# Substitutions in a nanobody against a universal stress protein

The target, a universal stress protein from Nitrosopumilaceae: MGKILVPIDGSPNSVRGLEKAIELARKTDSSITLLHVAMLPPIHVVGHPLDKVKRSLAKKAHKFIKDAEDRCINENIQSTTKLIYGSDPPYDIEQFARKYKHDMIVIGAKGKSTLKRLFLGSVSNYLVQTTKTPVTVIK

The starting binder, a 117-residue nanobody: QLQLVESGGGLVQAGGSLRLSCTASGSVFEMGWFRQGPGKEREFVASITVRKGKTYYVDSVKGRFTISRDNAKNTLYLQMNSLKSEDTAVYYCAAYAQDLFPNDLHWGKGTRVTVSS

Predicted starting complex, target first:
Amino acid sequence: MGKILVPIDGSPNSVRGLEKAIELARKTDSSITLLHVAMLPPIHVVGHPLDKVKRSLAKKAHKFIKDAEDRCINENIQSTTKLIYGSDPPYDIEQFARKYKHDMIVIGAKGKSTLKRLFLGSVSNYLVQTTKTPVTVIK
Amino acid sequence: QLQLVESGGGLVQAGGSLRLSCTASGSVFEMGWFRQGPGKEREFVASITVRKGKTYYVDSVKGRFTISRDNAKNTLYLQMNSLKSEDTAVYYCAAYAQDLFPNDLHWGKGTRVTVSS
Repeated sequence: MGKILVPIDGSPNSVRGLEKAIELARKTDSSITLLHVAMLPPIHVVGHPLDKVKRSLAKKAHKFIKDAEDRCINENIQSTTKLIYGSDPPYDIEQFARKYKHDMIVIGAKGKSTLKRLFLGSVSNYLVQTTKTPVTVIK
Repeated sequence: QLQLVESGGGLVQAGGSLRLSCTASGSVFEMGWFRQGPGKEREFVASITVRKGKTYYVDSVKGRFTISRDNAKNTLYLQMNSLKSEDTAVYYCAAYAQDLFPNDLHWGKGTRVTVSS
């Protein structure tokens, strides 16, 4: 029926977001877009081969992207994966959802952890406050 | 494919001013200026991020150069004041494209600035 955007970064929060998105996709007969935003170095530090940086970023993301893809496959959910490079993930996610006309963004929120700084709380807060695309935050 | 088109270069007296422009054909998330003087390697001059407008400058141009963007025109500017002979260079626009793999830093063809005494 529609297209659900699911930002992923390998964190427990992103995994919880994906789990709920799969449930919603099944109930609504929707497809899932798995989106990862890889952060490139700022222009003022460029002096290194960017192809090596991009390969390293893609390699680091490969495992959790593959896990997310496999989860969708195992649940018979149609999915597409997009890796984009950016400098500001909350903004980049919002712009991506608008450009490709996603019906909903499903994103994990803050959970209990000894490493609170690793959660995507700031991204979910930004999206709830700024985007016109419906956002479902999974706690 | 992202296209970057610079303009505004020319000959100017020391102490004078120029404004460079660079128009991008597609979505970008950061833009900047580099320059290459005679017999030198290309060096960073200034950059700006699209969303937050955060700017960076090489020390030698701080206070004299101002980088800015017109979001509606997708155009980057470099206002260069109090120009010195050492600012003589070809100035290159650079940008990161928003959308596509492979994303390299994209470059314009450059615009020449010559500062005479």

In the starting complex, the nanobody surrounds target Ile43, part of a largely hydrophobic patch that includes Leu40, Val46 and Leu50. It also reaches the target strand bearing Tyr85 and charged target residues such as Lys54, Asp88 and Asp92. Numbering runs sequentially along each chain and follows no antibody scheme.

Every structure and binding effect here is computed rather than measured. Each candidate makes one substitution in the incumbent, the best design so far.

## F29R

Carrying F29R, the modelled complex appears about as stable as the incumbent, so the starting design stays. In the binder's first binding loop, CDR1, Phe29 lies against target Tyr85, Gly86 and Ser87. Arginine trades this for a salt bridge to target Asp92, which loses its hydrogen bond to binder Gln98. Other contacts shift around target Tyr85, and the gains and losses may cancel.

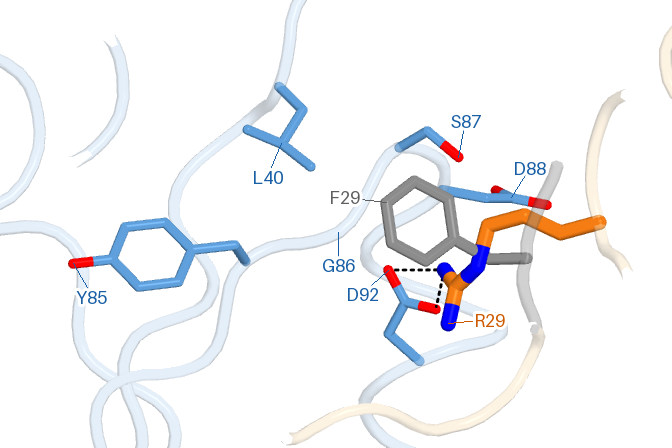
F29R, with the old side chain gray, the new one orange, and target residues including Tyr85 and Asp92 blue. Each close-up shows one of several predicted models, with close polar atoms joined by dashes; some don't hold up in repeat predictions, and the text doesn't count them.

## K52Y

The K52Y variant is predicted to be roughly equivalent to the incumbent and is not kept. At this CDR2 position, lysine and tyrosine both only graze target Asp88, so there seems little to gain or lose.

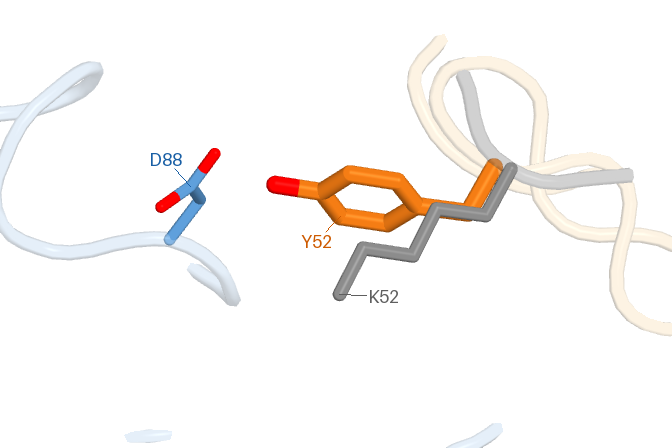
K52Y beside target Asp88, with the old binder laid onto the new pose.

## P102D

With P102D, the binder is expected to bind better, and this candidate becomes the incumbent. Pro102, in CDR3, only brushes target Lys54, and aspartate makes no lasting contact. Nearby, binder Phe101 moves from target Tyr85 to Tyr100, while target Lys99 exchanges a salt bridge with binder Asp99 for contact with binder Leu100. Removing proline's backbone constraint may let the loop settle differently.

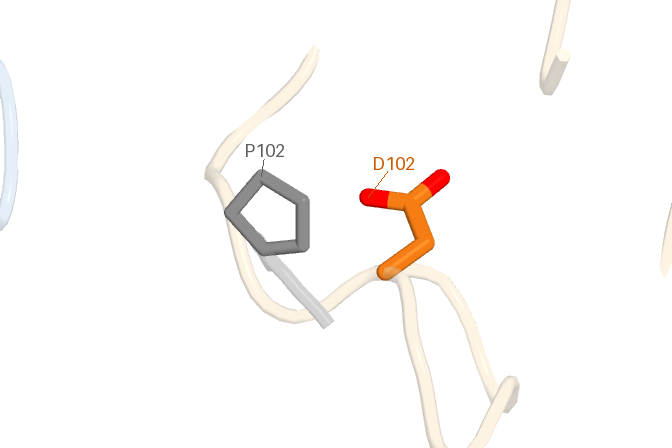
P102D, with the old binder laid onto the new pose.

## L105N

Predicted affinity after L105N stands below the incumbent's. The CDR3 leucine rests against target Ile43, whereas asparagine only skims target Leu50 and Asp51. Binder Asp104 also loses its salt bridge to target Lys54. A polar amide probably makes a poor cover for this greasy patch.

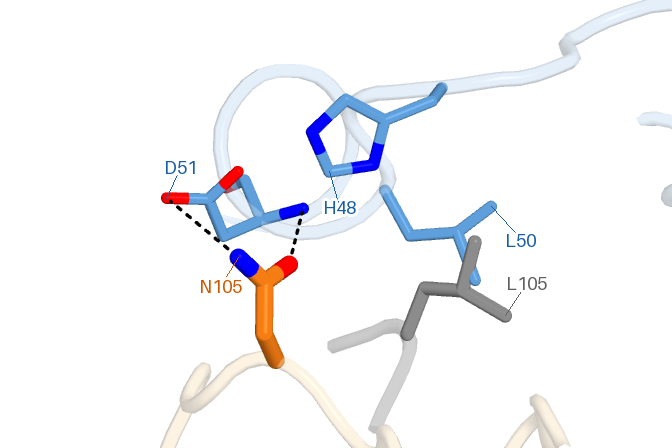
L105N near target His48, Leu50 and Asp51, with the old binder laid onto the new pose.

## R51L

Carrying R51L, the modelled complex appears less stable than the incumbent. Arg51, in CDR2, forms a salt bridge with target Asp88 and leans on target Tyr126. Leucine, shorter and uncharged, hardly reaches Asp88, and losing both interactions likely explains the drop.

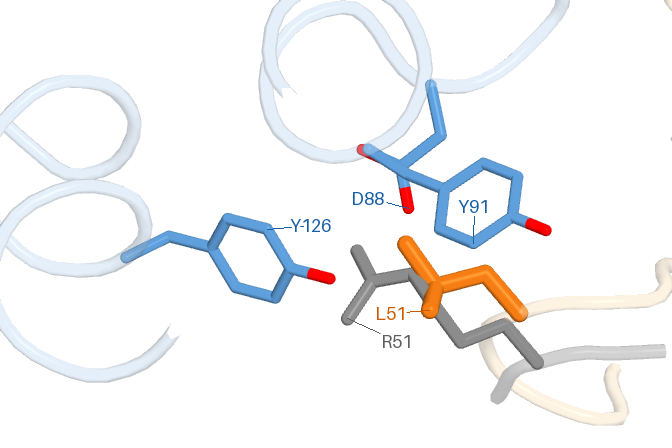
R51L with target Asp88, Tyr91 and Tyr126.

## N103E

The N103E variant, set against the incumbent, is predicted to be a weaker binder. Asn103, in CDR3, touches target Tyr85 and hydrogen-bonds to target Lys54. Glutamate keeps the backbone hydrogen bond but loses the side-chain one. Although it lies against the lysine, no salt bridge forms, so its charge may go uncompensated.

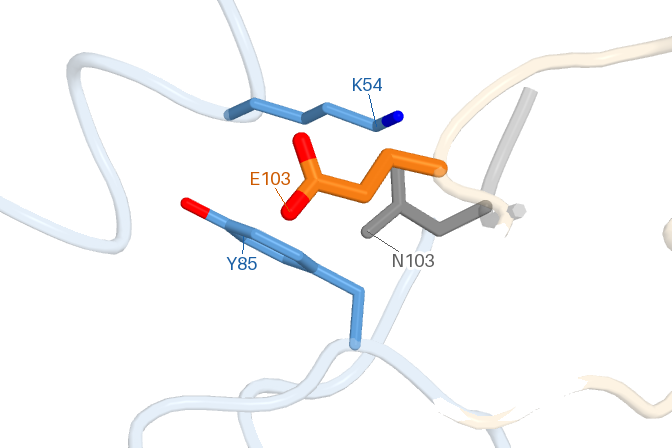
N103E with target Lys54 and Tyr85.

## R51H

If R51H is made, the binder is expected to bind worse. Histidine hydrogen-bonds to target Asp88 and contacts target Tyr91 and Tyr126, but arginine's salt bridge is gone. Since histidine is mostly neutral, this suggests that the positive charge matters.

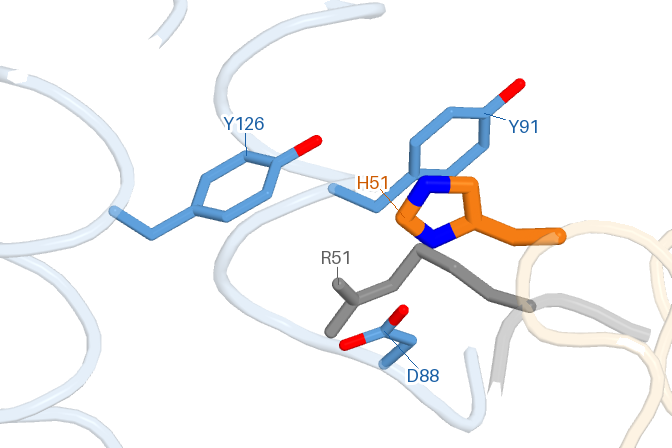
R51H with target Asp88, Tyr91 and Tyr126.

## Y96N

Computed affinity after Y96N falls far below the incumbent's. Tyr96, early in CDR3, nestles among target Leu40, Ile43 and Leu50 and hydrogen-bonds to the backbone of target Pro41. The variant cannot be placed reliably, so its contacts are unknown, but asparagine is probably too small and polar to replace the ring.

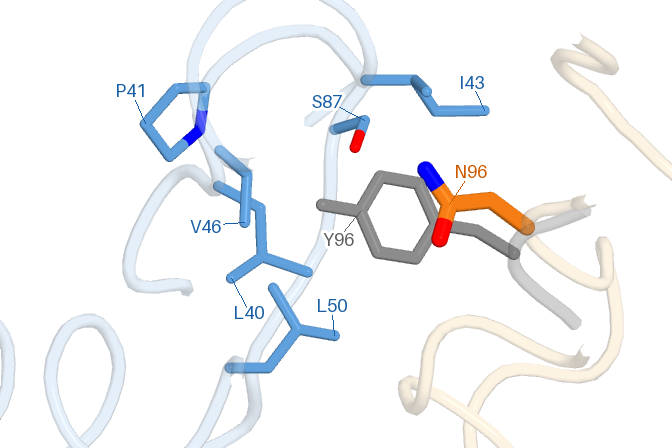
Y96N with target residues including Leu40, Pro41, Ile43 and Leu50.

## Y96L

Carrying Y96L, the modelled complex appears less stable than the incumbent, and its geometry is again uncertain. Leucine is hydrophobic but lacks tyrosine's reach and the hydroxyl that can bond to target Pro41. Hydrophobicity alone seems insufficient here.

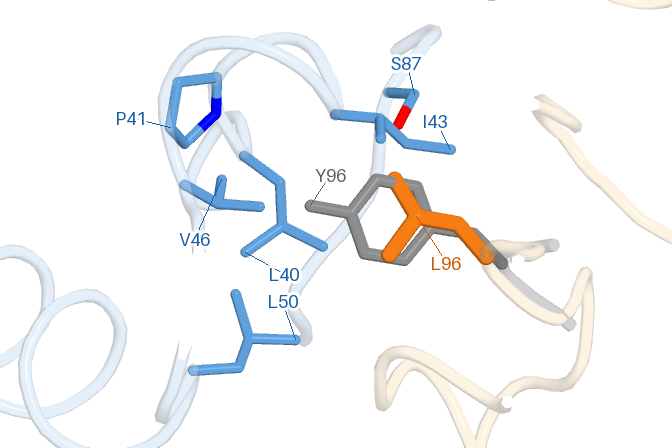
Y96L with target residues including Leu40, Pro41, Ile43 and Leu50.

## N103L

The N103L variant is a weaker predicted binder than the incumbent. No trustworthy pose emerges to explain why. Leucine cannot reproduce asparagine's side-chain hydrogen bond to target Lys54, and its bulk may fit poorly beside target Tyr85.

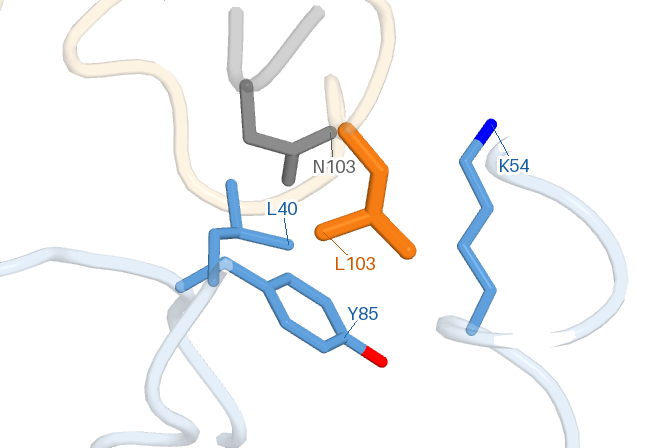
N103L with target Leu40, Lys54 and Tyr85.

## F101Y

With F101Y, the binder is expected to bind about equally well, so phenylalanine stays. The CDR3 ring loses steady contact with target Tyr100, while binder Trp107 picks up target His48. One change may offset the other.

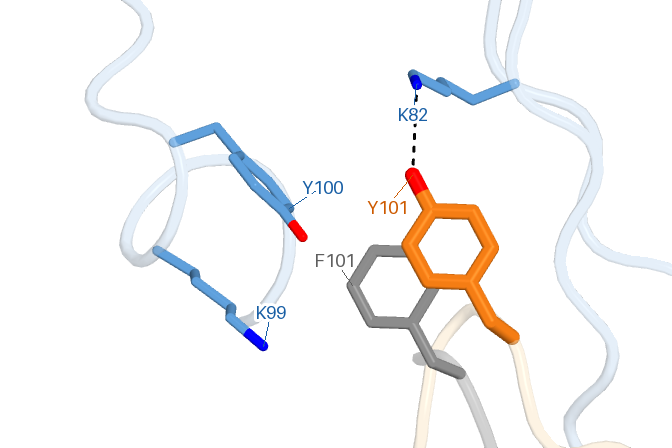
F101Y with target Lys82, Lys99 and Tyr100.

## F29R on the P102D background

Predicted affinity after F29R stands above the incumbent's, making F29R/P102D the new incumbent. Binder residue 29 shifts from target Ser87 to Gly86, this time without a salt bridge. Binder Leu100 moves from target Lys99 to Asp92, and binder Phe101 gains target Ile84. The same substitution was neutral in the starting design, so its value seems to depend on how CDR3 sits.

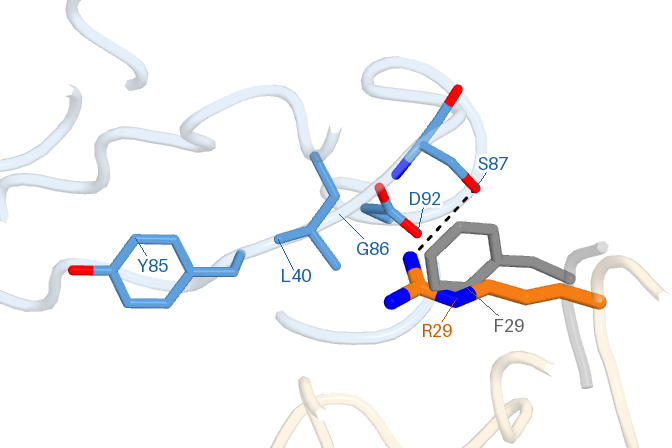
F29R with target residues including Tyr85, Gly86, Ser87 and Asp92.

## G32H

Carrying G32H, the modelled complex appears far less stable than the incumbent. Gly32, at the end of CDR1, lies just within reach of target Ile43. The variant has no dependable pose, but a histidine ring could well crowd the space that Ile43 occupies.

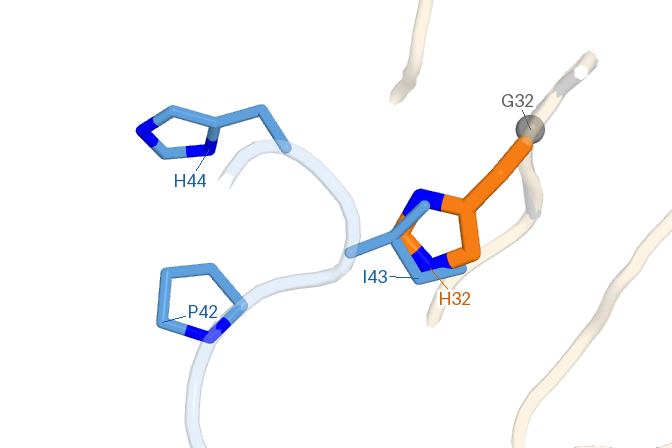
G32H near target Pro42, Ile43 and His44, with the variant laid onto the earlier design's pose.

## N103A

The N103A variant is predicted to be a far stronger binder and becomes the incumbent. Alanine gives up the hydrogen bonds to target Lys54 but still sits against that residue and target Tyr85. Binder Leu100 gains a backbone-to-backbone hydrogen bond with Tyr85, and binder Lys52 a salt bridge to target Asp88, while binder Arg29 leaves target Gly86. A smaller side chain may let CDR3 approach the strand, which would also fit the poorer results for glutamate and leucine.

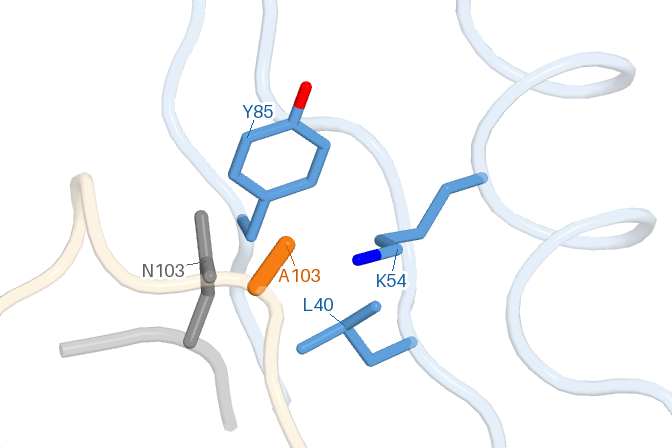
N103A with target Leu40, Lys54 and Tyr85.

## R51Y

If R51Y is made, the binder is expected to bind worse. Tyrosine keeps contact with target Tyr91 and adds a hydrogen bond to target Tyr126, but forfeits the salt bridge to target Asp88. As with leucine and histidine, the missing charge is the likely cost.

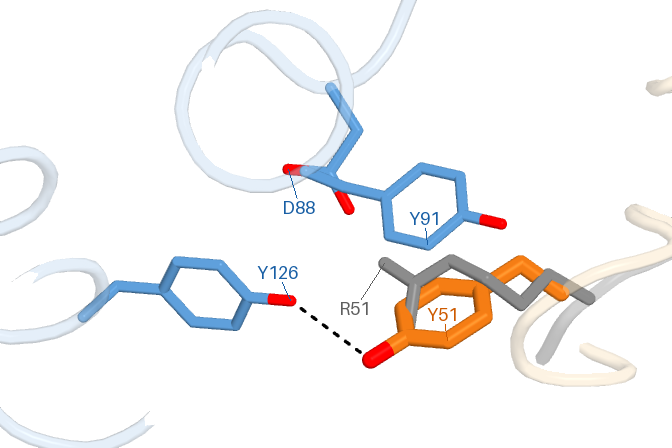
R51Y with target Asp88, Tyr91 and Tyr126.

## L105Y

Computed affinity after L105Y stands far below the incumbent's. Leucine fits against target Ile43, Val46 and Leu50. Tyrosine loses Val46, and binder Phe44 loses its hold on Ile43, suggesting that the larger ring disturbs the surrounding cluster.

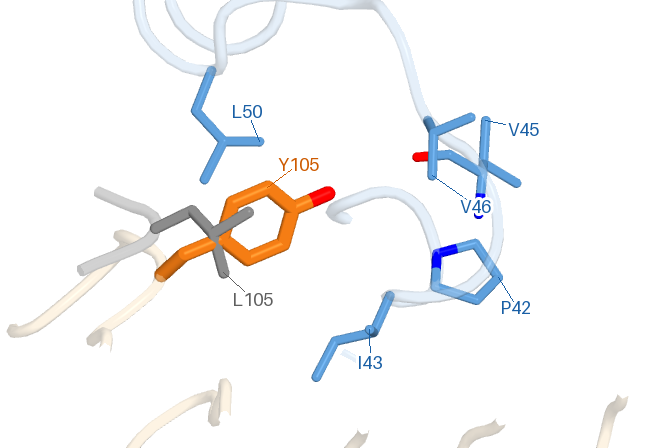
L105Y with target residues including Ile43, Val46 and Leu50.

## F29R/P102D/N103A

The best design overall carries F29R/P102D/N103A. It is predicted to bind far better than the start, and its interface is modelled with confidence.

Its sequence: QLQLVESGGGLVQAGGSLRLSCTASGSVREMGWFRQGPGKEREFVASITVRKGKTYYVDSVKGRFTISRDNAKNTLYLQMNSLKSEDTAVYYCAAYAQDLFDADLHWGKGTRVTVSS

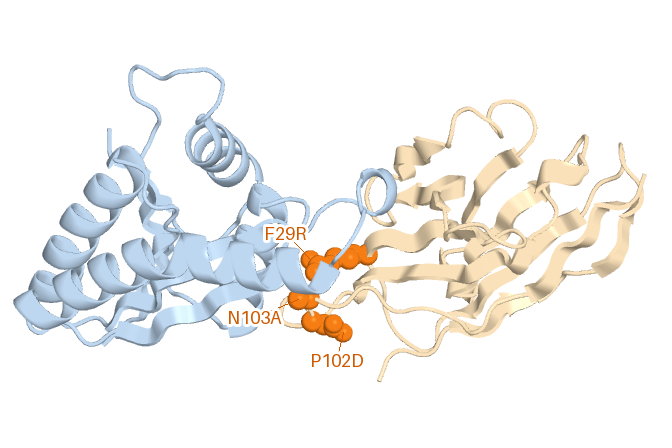
The final complex, with the target pale blue, the binder pale orange and the F29R/P102D/N103A side chains as orange spheres.

## What this target wants from a binder

The predictions favor a close hydrophobic fit around target Ile43, supplied by binder Phe34, Phe44, Tyr96 and Leu105. Position 96 does best with tyrosine, which combines a ring with a hydrogen bond to the target backbone. Position 105 prefers leucine to a polar amide or a larger aromatic, and bulk at binder Gly32 looks best avoided.

Opposite target Asp88, they favor arginine at binder position 51, where neutral replacements fall short even when they form hydrogen bonds. Binder Lys52 and Asp104 add salt bridges in the final model, to target Asp88 and Lys54 respectively.

Along target Ile84 and Tyr85, they favor a small alanine at binder position 103, with binder Leu100 and Phe101 lying against the strand. Glutamate and leucine are best avoided at 103. Aspartate is preferred to proline at binder position 102, and with that in place, arginine is preferred to phenylalanine at 29.